Two helices of RNA polymerase subunit sigma-24 presented an awkward surface for a binder: phenylalanine, leucine and alanine side chains lay among acids, arginines and a glutamine. Covering the greasy parts meant approaching the polar ones too, and burying a polar group without a partner is costly. The binder here was a nanobody of 113 residues.

Target sequence: MSRRHEEFEEFARTRTPQLYRSAWMLCGDAHRAEDLVQDTLAKVFVRWHRPLGGGIDNPAAYAHTALVRTYISAQRRRSNHERPTEHLPEQAATGAEHPEGAATRLTLAAALEQLAPLDRAVLVMRYLDDTSVADTAAALGVSGQAVRNRTLRALDRLRAVLGTSLDDLIESGGS

Starting nanobody: QVQLQESGGGLVQPGGSLRLSCAASGTGSNMYFMGWYRQAPGKERELVASIFGEGLRFYAESVEGRFTISRDNVKNTLYLQMNSLKPEDTAMYYCRDHISQSWGQGTQVTVSS

A model of the two together, with the target as the first chain:
């Protein structure tokens, strides 16, 4: 095992819980979230082992950006692949298997599902992954102003769904 | 271009065992980040187990303790040892190379009395 492989394995072991939390908030489904994390780690692996490239300056930030970009790409494929089918797979059977133990996360994840995928991605990056406006804009291929505008509209939408709970969350920052 | 071929599926009684194999070939196959997925009729394909490097193995909760993922880098082959099989494990099982994003054709596992 090369030293680069060992370093990447330790990074993956350490980062997977945070990646999974973000994936869960994006997908709202345990199977899709796990798959998203696996695809993300594969992309980071390829970049990590680029023969002529330098190292990754901030591997955690790179991984979370890759996670969100992979999610957006997957959502575009699902949206573009509208199937006029006589039957559908039982994909909607996923859900809250732990209503009491995970109610807060499930409530926030359910509220995030009220948002368009890009708006959801903006909020996850900005508030869960603690990514700057500039880095969020670069990751999503939009302007910084678009990130700010989407954030305000998405928070207003979430406030309508969550009410006082959202106010408590966003008031924690102070000023 | 990574190519994957699964084998080892079949009919087995509840409580029985099977070992699935996935032979990898083609440019870029290195077995470093591999997974097994399964799809039952009418259900979404789901991750069953994955292996990453030497020390990272992930298992779906429904198979943990019963299934073991492993690989042989000399033979370029991924394995899934499936013990204590249940009717709920009945599905088409697929091998995946996460790095190349390649899929195999699948091998059927049927667990019934």
């Amino acid at each position: 095992m090369s030293r680069r492989h060992e370093e990447f394995e330790e990074f993956a072991r350490t980062r997977t819980p945070q990646l999974y939390r973000s994936a869960w908030m994006l997908c709202g489904d345990a199977h899709r979230a796990e798959d998203l994390v696996q695809d993300t780690l594969a992309k980071v692996f390829v970049r990590w082992h680029r023969p002529l490239g330098g190292g990754i300056d901030n591997p955690a930030a790179y991984a979370h950006t890759a996670l969100v970009r992979t999610y957006i790409s997957a959502q575009r494929r699902r949206s573009n692949h509208e199937r006029p089918t006589e039957h559908l797979p039982e994909q909607a059977a996923t859900g809250a298997e732990h209503p009491e133990g995970a109610a807060t996360r499930l409530t926030l994840a359910a509220a995030l599902e009220q948002l368009a995928p890009l708006d959801r991605a903006v909020l996850v990056m900005r508030y869960l992954d603690d990514t700057s406006v500039a880095d969020t804009a670069a990751a999503l291929g939009v302007s910084g102003q678009a990130v700010r505008n989407r954030t305000l509209r998405a928070l207003d939408r979430l406030r309508a769904v969550l009410g006082t709970s959202l106010d408590d969350l966003i008031e924690s920052g102070g000023s | 271009q990574v190519q994957l071929q699964e084998s080892g599926g079949g009919l087995v009684q509840p409580g029985g065992s099977l070992r699935l194999s996935c032979a990898a070939s083609g440019t870029g196959s290195n077995m470093y980040f591999m997974g097994w997925y399964r799809q039952a009729p009418g259900k979404e394909r789901e991750l069953v187990a994955s292996i990453f490097g030497e020390g990272l193995r992930f298992y779906a909760e429904s198979v943990e303790g019963r299934f073991t993922i492993s690989r042989d880098n000399v033979k370029n082959t991924l394995y899934l040892q499936m013990n204590s099989l249940k009717p709920e494990d009945t599905a088409m099982y697929y091998c995946r190379d996460h790095i190349s994003q390649s899929w195999g054709q699948g091998t059927q596992v049927t667990v019934s009395s």

Nothing was tested at the bench, so all structures and binding effects are a model's predictions. Residues are numbered sequentially along each chain, with no antibody numbering scheme. Each trial was compared with the parent sequence, meaning the best design up to that point.

## Trial 1: F58L and R96S

The binder's Phe58, in CDR2, only grazed the target's Gln38, while Arg96, in CDR3, formed salt bridges with the target's Asp35 and Asp39. The double mutant ranked far worse and was dropped. It had no reliable pose. Losing a positive charge opposite those acids was a plausible cause, although neither mutation was tested alone.

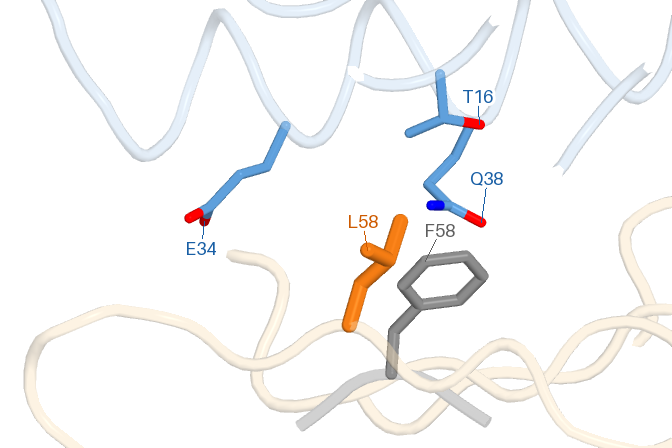
Position 58 in F58L, near the target's Thr16, Glu34 and Gln38, with the old side chain gray, the new one orange and target residues blue. Each close-up shows one of several predicted models, with close polar atoms joined by dashes; a bond that most other predictions lack is treated as absent in the text.

## Trial 2: H98N

His98 in CDR3 rested against the target's Gln38. With asparagine there, the predicted effect was positive, and the variant became the parent sequence. Asn98 only brushed Gln38 and Ala42. In the binder's framework, Leu47 gained a backbone hydrogen bond to the target's Asp35, while Tyr37 lost its bond to that residue. The smaller side chain may have let the nanobody settle differently against this helix.

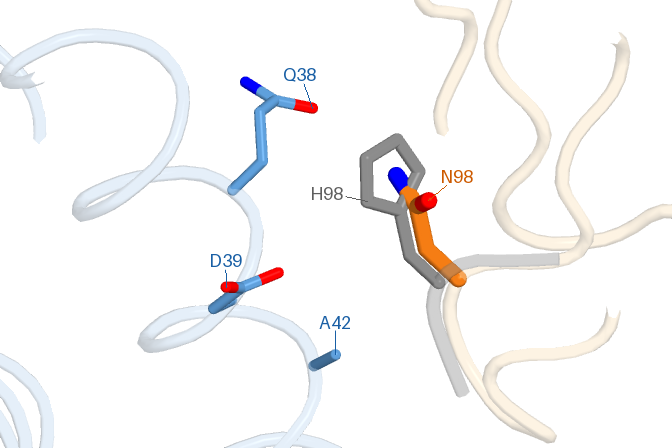
H98N beside the target's Gln38, Asp39 and Ala42.

## Trial 3: Y32F

Tyr32 in CDR1 lay against the target's His5 and Phe45 and hydrogen-bonded to the His5 backbone. Stripped of its hydroxyl, the design ranked about the same, so tyrosine stayed. Phe32 lost the hydrogen bond but kept the packing and reached the target's Met1, suggesting that the ring mattered more than the hydroxyl.

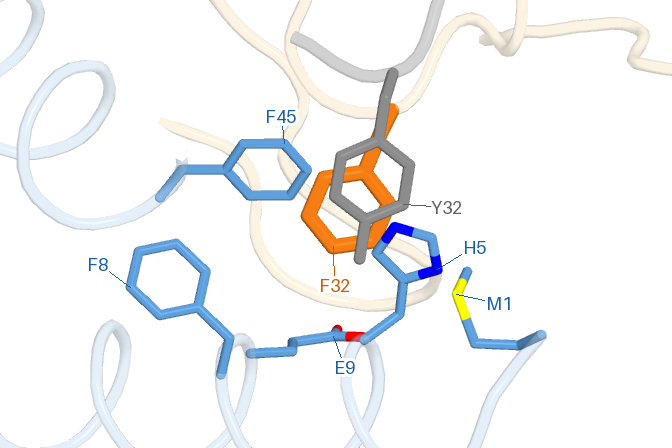
Y32F among the target's Met1, His5, Phe8, Glu9 and Phe45.

## Trial 4: F33L and F52M

Phe33 in CDR1 covered the target's Gln38, Leu41 and Ala42, and Phe52 in CDR2 met its Phe8, Glu9 and Phe45. The variant was level with the parent sequence by the score and was not kept. Leu33 still touched Leu41 and Ala42, Met52 contacted Phe8 and Ala12, and the binder's Tyr32 picked up Phe8. Nonpolar chains apparently could stand in for these rings, at least as a pair.

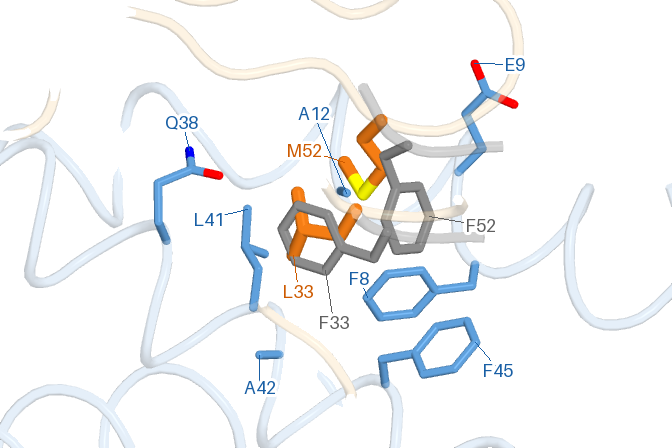
F33L and F52M with the target's Phe8, Ala12, Leu41, Ala42 and Phe45.

## Trial 5: F52D and E54D

The binder's Phe52 packed against the target's Phe8, Glu9 and Phe45, and nearby Glu54 hydrogen-bonded to Glu9 through its backbone. The predicted effect of making both aspartate was strongly negative, and the pair was discarded. The model could not place this nanobody with confidence. Asp52 would have put a charge in a greasy spot beside an acid, though the shortening at position 54 may also have hurt.

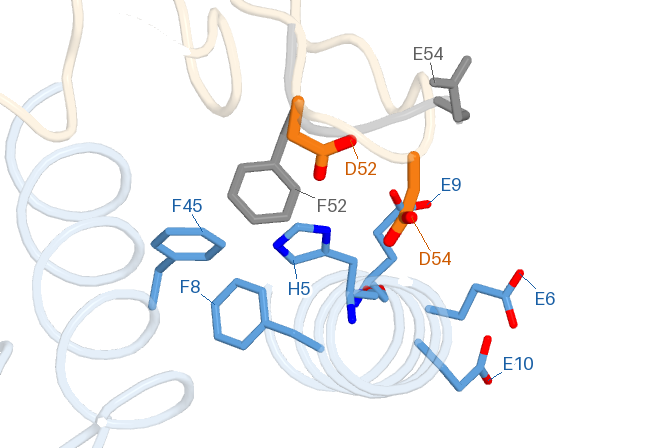
F52D and E54D laid onto the earlier design's pose, near the target's Phe8, Glu9 and Phe45.

## Trial 6: L56F and F58M

In the parent sequence, CDR2's Leu56 touched the target's Ala12 and Arg13, while Phe58 now lay against Thr16 and Leu41. The double mutant was far superior by the score, and both mutations were carried forward. Phe56 spread across Glu9, Ala12, Arg13 and Thr16 and made a backbone hydrogen bond to Glu9. Met58 kept the Leu41 contact. The ring's broader coverage or methionine's flexible fit could have helped, and this trial did not separate them.

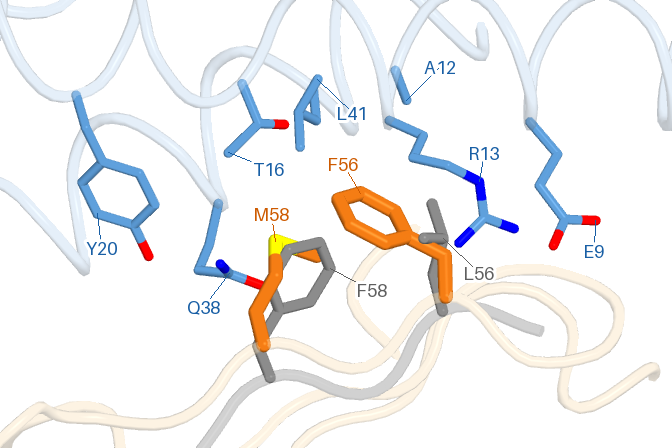
L56F and F58M facing the target's Glu9, Ala12, Arg13, Thr16 and Leu41.

## Trial 7: E54Y

The binder's Glu54 touched the target's Met1 and bonded to Glu9 through its backbone. Tyrosine in its place ranked much worse and was rejected. Tyr54 preserved both interactions and added packing against Glu9, so the contacts did not explain the drop.

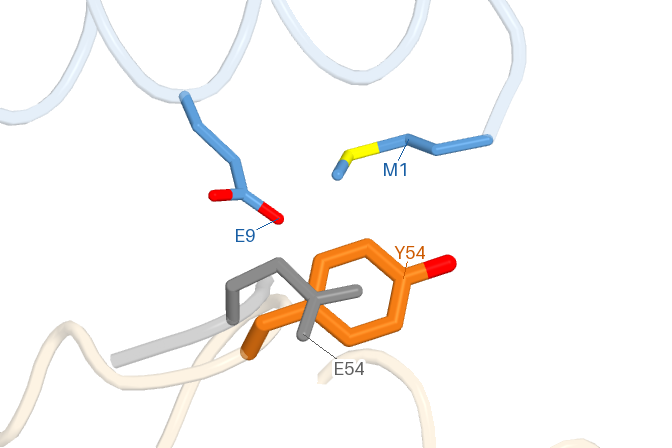
E54Y next to the target's Met1 and Glu9.

## Trial 8: N98H

By now the binder's Asn98 was hydrogen-bonded to the target's Gln38. Restoring histidine had a large negative predicted effect, and asparagine remained. His98 merely leaned on Gln38, and the binder's Leu47 lost both its contact with the target's Glu34 and its backbone bond to Asp35. That bond had appeared along with asparagine in trial 2, supporting the idea that the compact amide let the framework seat more closely.

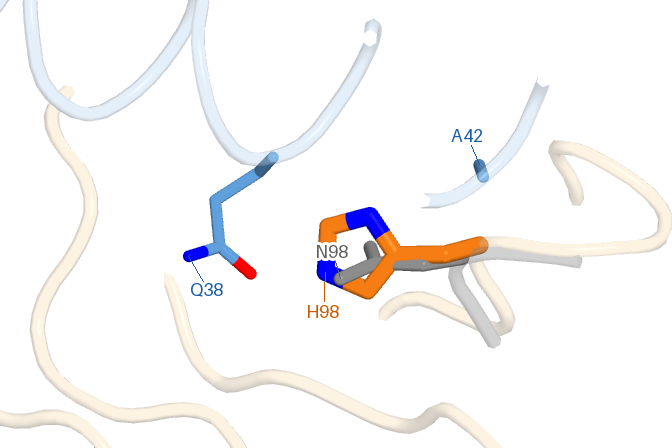
N98H beside the target's Gln38 and Ala42.

## Trial 9: E54A

This mutation trimmed the binder's Glu54, with its contact to the target's Met1 and backbone bond to Glu9, down to alanine. The variant was inferior by the score and was set aside. Ala54 kept its own backbone bond, but neighboring Gly55 and Phe56 lost theirs to Glu9, and Phe56 left the target's Ala12. Glutamate may have helped shape the loop, although tyrosine had fared worse without any such losses.

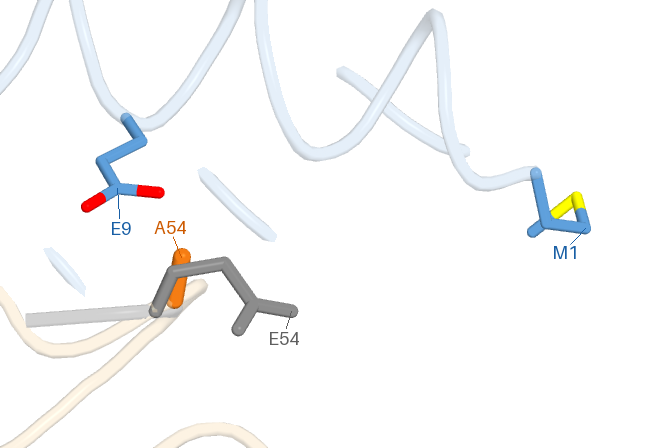
E54A with the target's Met1 and Glu9.

## Trial 10: M58K

The binder's Met58 sat against the target's Leu41. Lysine ranked far worse, leaving the parent sequence unchanged. No trustworthy pose emerged. Lysine is long and flexible like methionine, but its charged tip was probably costly to bury beside a leucine.

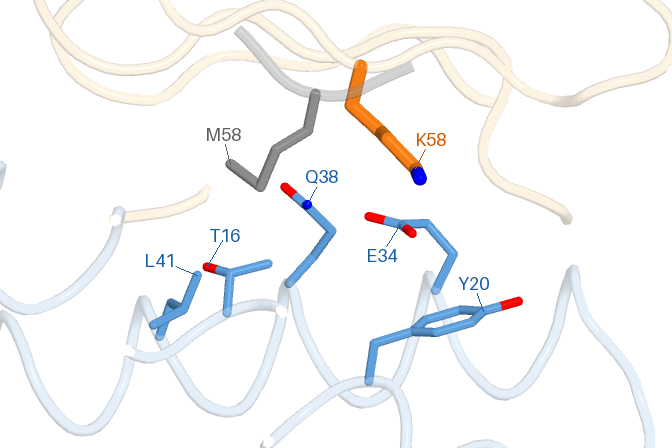
M58K near the target's Thr16, Tyr20, Glu34, Gln38 and Leu41.

## Trial 11: F56L and M58K

The binder's Phe56 covered the target's Glu9, Ala12, Arg13 and Thr16, with a backbone bond to Glu9, while Met58 touched Leu41. Mutated together, they gave a design that was far inferior by the score and was not retained. Its pose was again uncertain. Lys58 alone had been enough to do that, so little could be learned about Leu56.

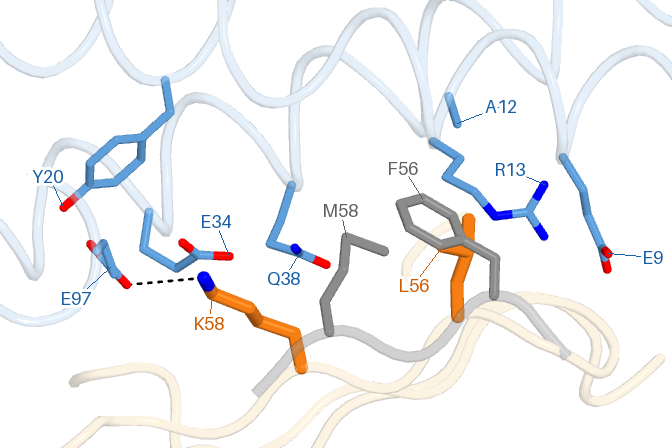
F56L and M58K with the target's Glu9, Ala12, Arg13, Glu34 and Gln38.

## Trial 12: F52L

The binder's Phe52 nestled among the target's Phe8, Glu9, Ala12 and Phe45. The leucine variant ranked better and took over as the parent sequence. Leu52 gave up Phe45 but kept the rest, while the binder's Tyr32 gained packing on Phe8 and a hydrogen bond to the Glu9 backbone. A smaller, still nonpolar residue seemed to leave the tyrosine more room.

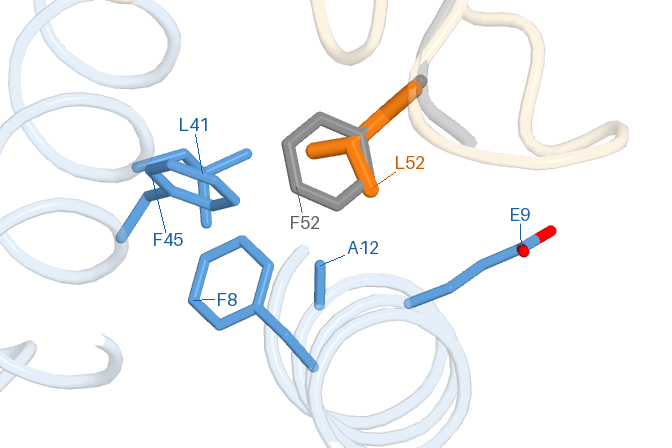
F52L among the target's Phe8, Glu9, Ala12, Leu41 and Phe45.

## Trial 13: F56L

The binder's Phe56, still spanning the target's Glu9, Ala12, Arg13 and Thr16, was now changed to leucine on its own. The predicted effect was neutral, and phenylalanine stayed. Leu56 retained the backbone bond to Glu9 and the packing on Ala12 and Arg13. The ring's extra reach thus seemed dispensable, hinting that Met58 had mattered more in trial 6, although position 52 had changed since then.

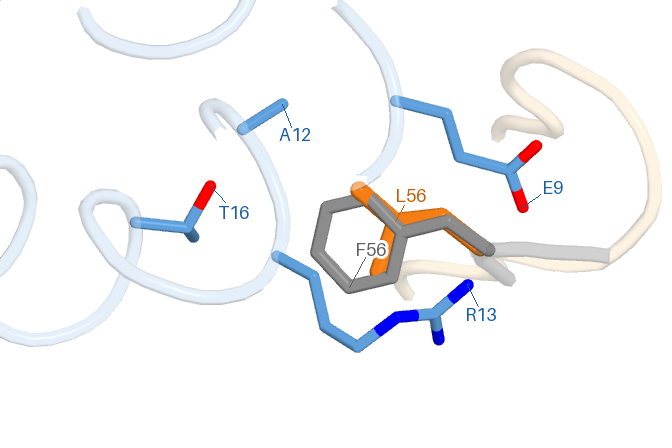
F56L along the target's Glu9, Ala12, Arg13 and Thr16.

## Trial 14: G55N

Gly55 in CDR2 made a backbone hydrogen bond to the target's Glu9. Asparagine ranked about level with it and was not adopted. Asn55 made the same bond and added no contacts. Asparagine tolerates many of the backbone angles that glycine takes in turns, which may explain the easy exchange.

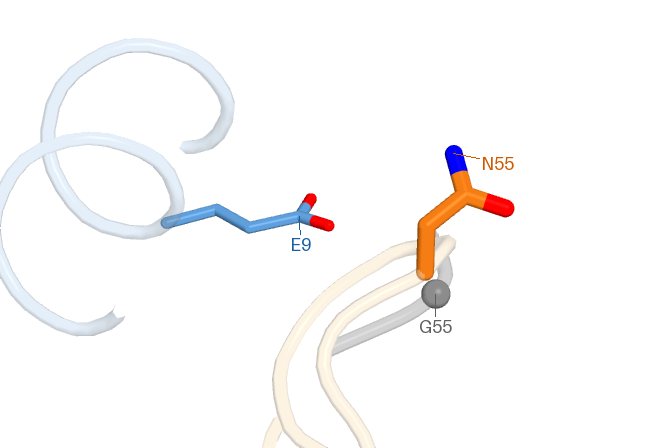
G55N beside the target's Glu9.

## Trial 15: F33I and E54D

The binder's Phe33 lay over the target's Gln38, Leu41 and Ala42, and Glu54 held its backbone bond to Glu9. The predicted effect of this pair was sharply negative, and it was dropped. The nanobody shifted to another pose, with Ile33 just skimming the target's Met25 and Leu128 and Asp54 grazing Thr107. The binder's Tyr32 lost its hold on His5, Phe8 and Glu9. Either mutation could have unsettled the original arrangement.

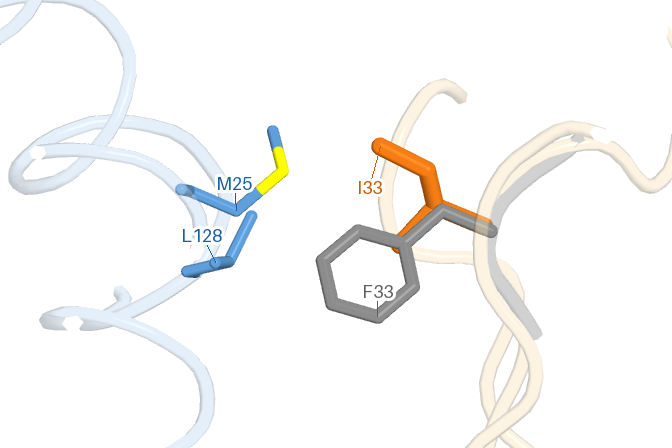
F33I with the old binder laid onto the new pose, near the target's Met25 and Leu128.

## Trial 16: F33V

Here only the binder's Phe33, which spanned the target's Gln38, Leu41 and Ala42, was changed. Valine was inferior by the score, so phenylalanine was retained. Val33 touched Ala42 and Phe45 but no longer Leu41. Around it, the binder's Leu52 gained the Leu41 contact, Met58 lost it, and Tyr32 lost its bond to the Glu9 backbone. Valine was probably too short, since leucine had still reached Leu41 in trial 4.

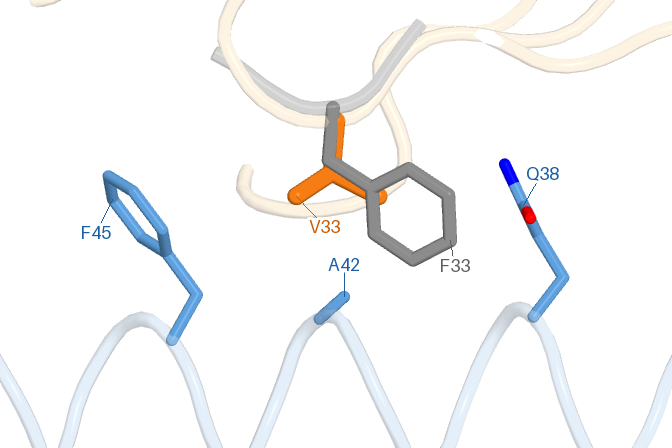
F33V with the old binder laid onto the new pose, beside the target's Gln38, Ala42 and Phe45.

## Trial 17: S50W

Ser50 in CDR2 hydrogen-bonded to the target's Gln38. With tryptophan, the design ranked far worse, and serine was kept. Trp50 packed on Gln38 and Leu41 but lost the hydrogen bond. The binder's Leu47 parted from Asp35 and Gln38, and Met58 from Leu41. Although Arg96 gained a bond to Gln38, the bulky ring appeared to crowd out its neighbors.

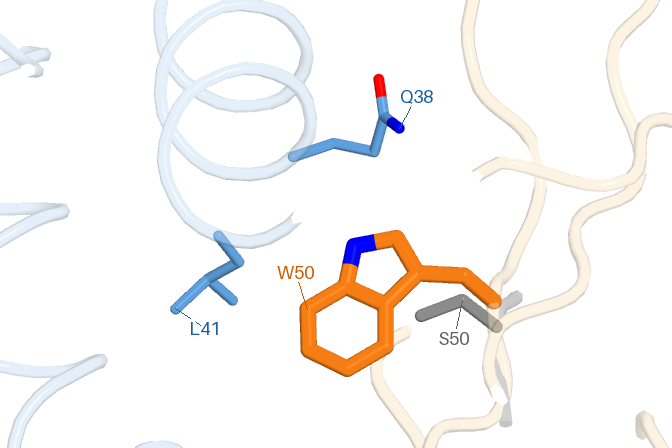
S50W against the target's Gln38 and Leu41.

## What the predictions favored

The best design came from trial 12 and carried F52L, L56F, F58M and H98N. It ranked far better than the starting nanobody, and its interface was predicted with confidence.

Final nanobody: QVQLQESGGGLVQPGGSLRLSCAASGTGSNMYFMGWYRQAPGKERELVASILGEGFRMYAESVEGRFTISRDNVKNTLYLQMNSLKPEDTAMYYCRDNISQSWGQGTQVTVSS

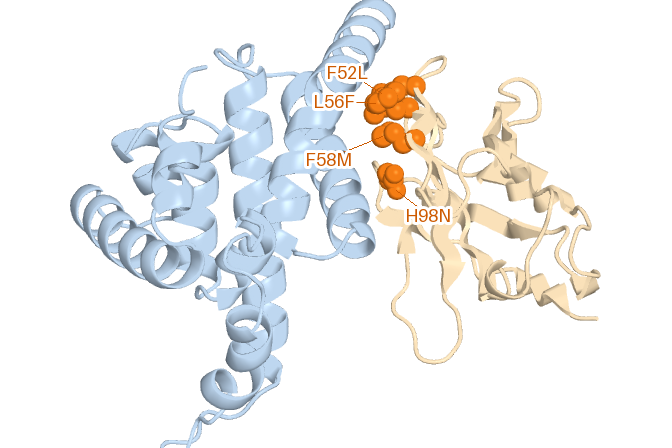
The whole final complex, with the target pale blue, the binder pale orange and the side chains that differ from the start as orange spheres.

Over the target's Phe8, Ala12, Leu41, Ala42 and Phe45, the predictions favored nonpolar side chains of well-matched size. On the binder, that meant a ring at 32, phenylalanine over valine at 33, leucine at 52 and methionine at 58, with either phenylalanine or leucine at 56. Ile99 also covered this patch but was never varied.

The target's Gln38 was best served by small polar partners, Ser50 and Asn98. Its Glu9 was held by the backbone of binder residues 54 to 56, where glutamate was preferred at 54 for reasons that remained unclear. The binder's Arg96 paired with the target's Asp39, and the Leu47 backbone with Asp35. Framework residues Glu44 and Glu46 met the target's Arg32 and His31, though their importance went untested.

The predictions argued against lysine at 58, tryptophan at 50, histidine at 98, and tyrosine or alanine at 54. Aspartate at 52 or 54, isoleucine at 33, leucine at 58 and the loss of Arg96 were also suspect, but only as members of pairs. Overall, the model favored keeping charge off the greasy patch and leaving room for the hydrogen bonds around it.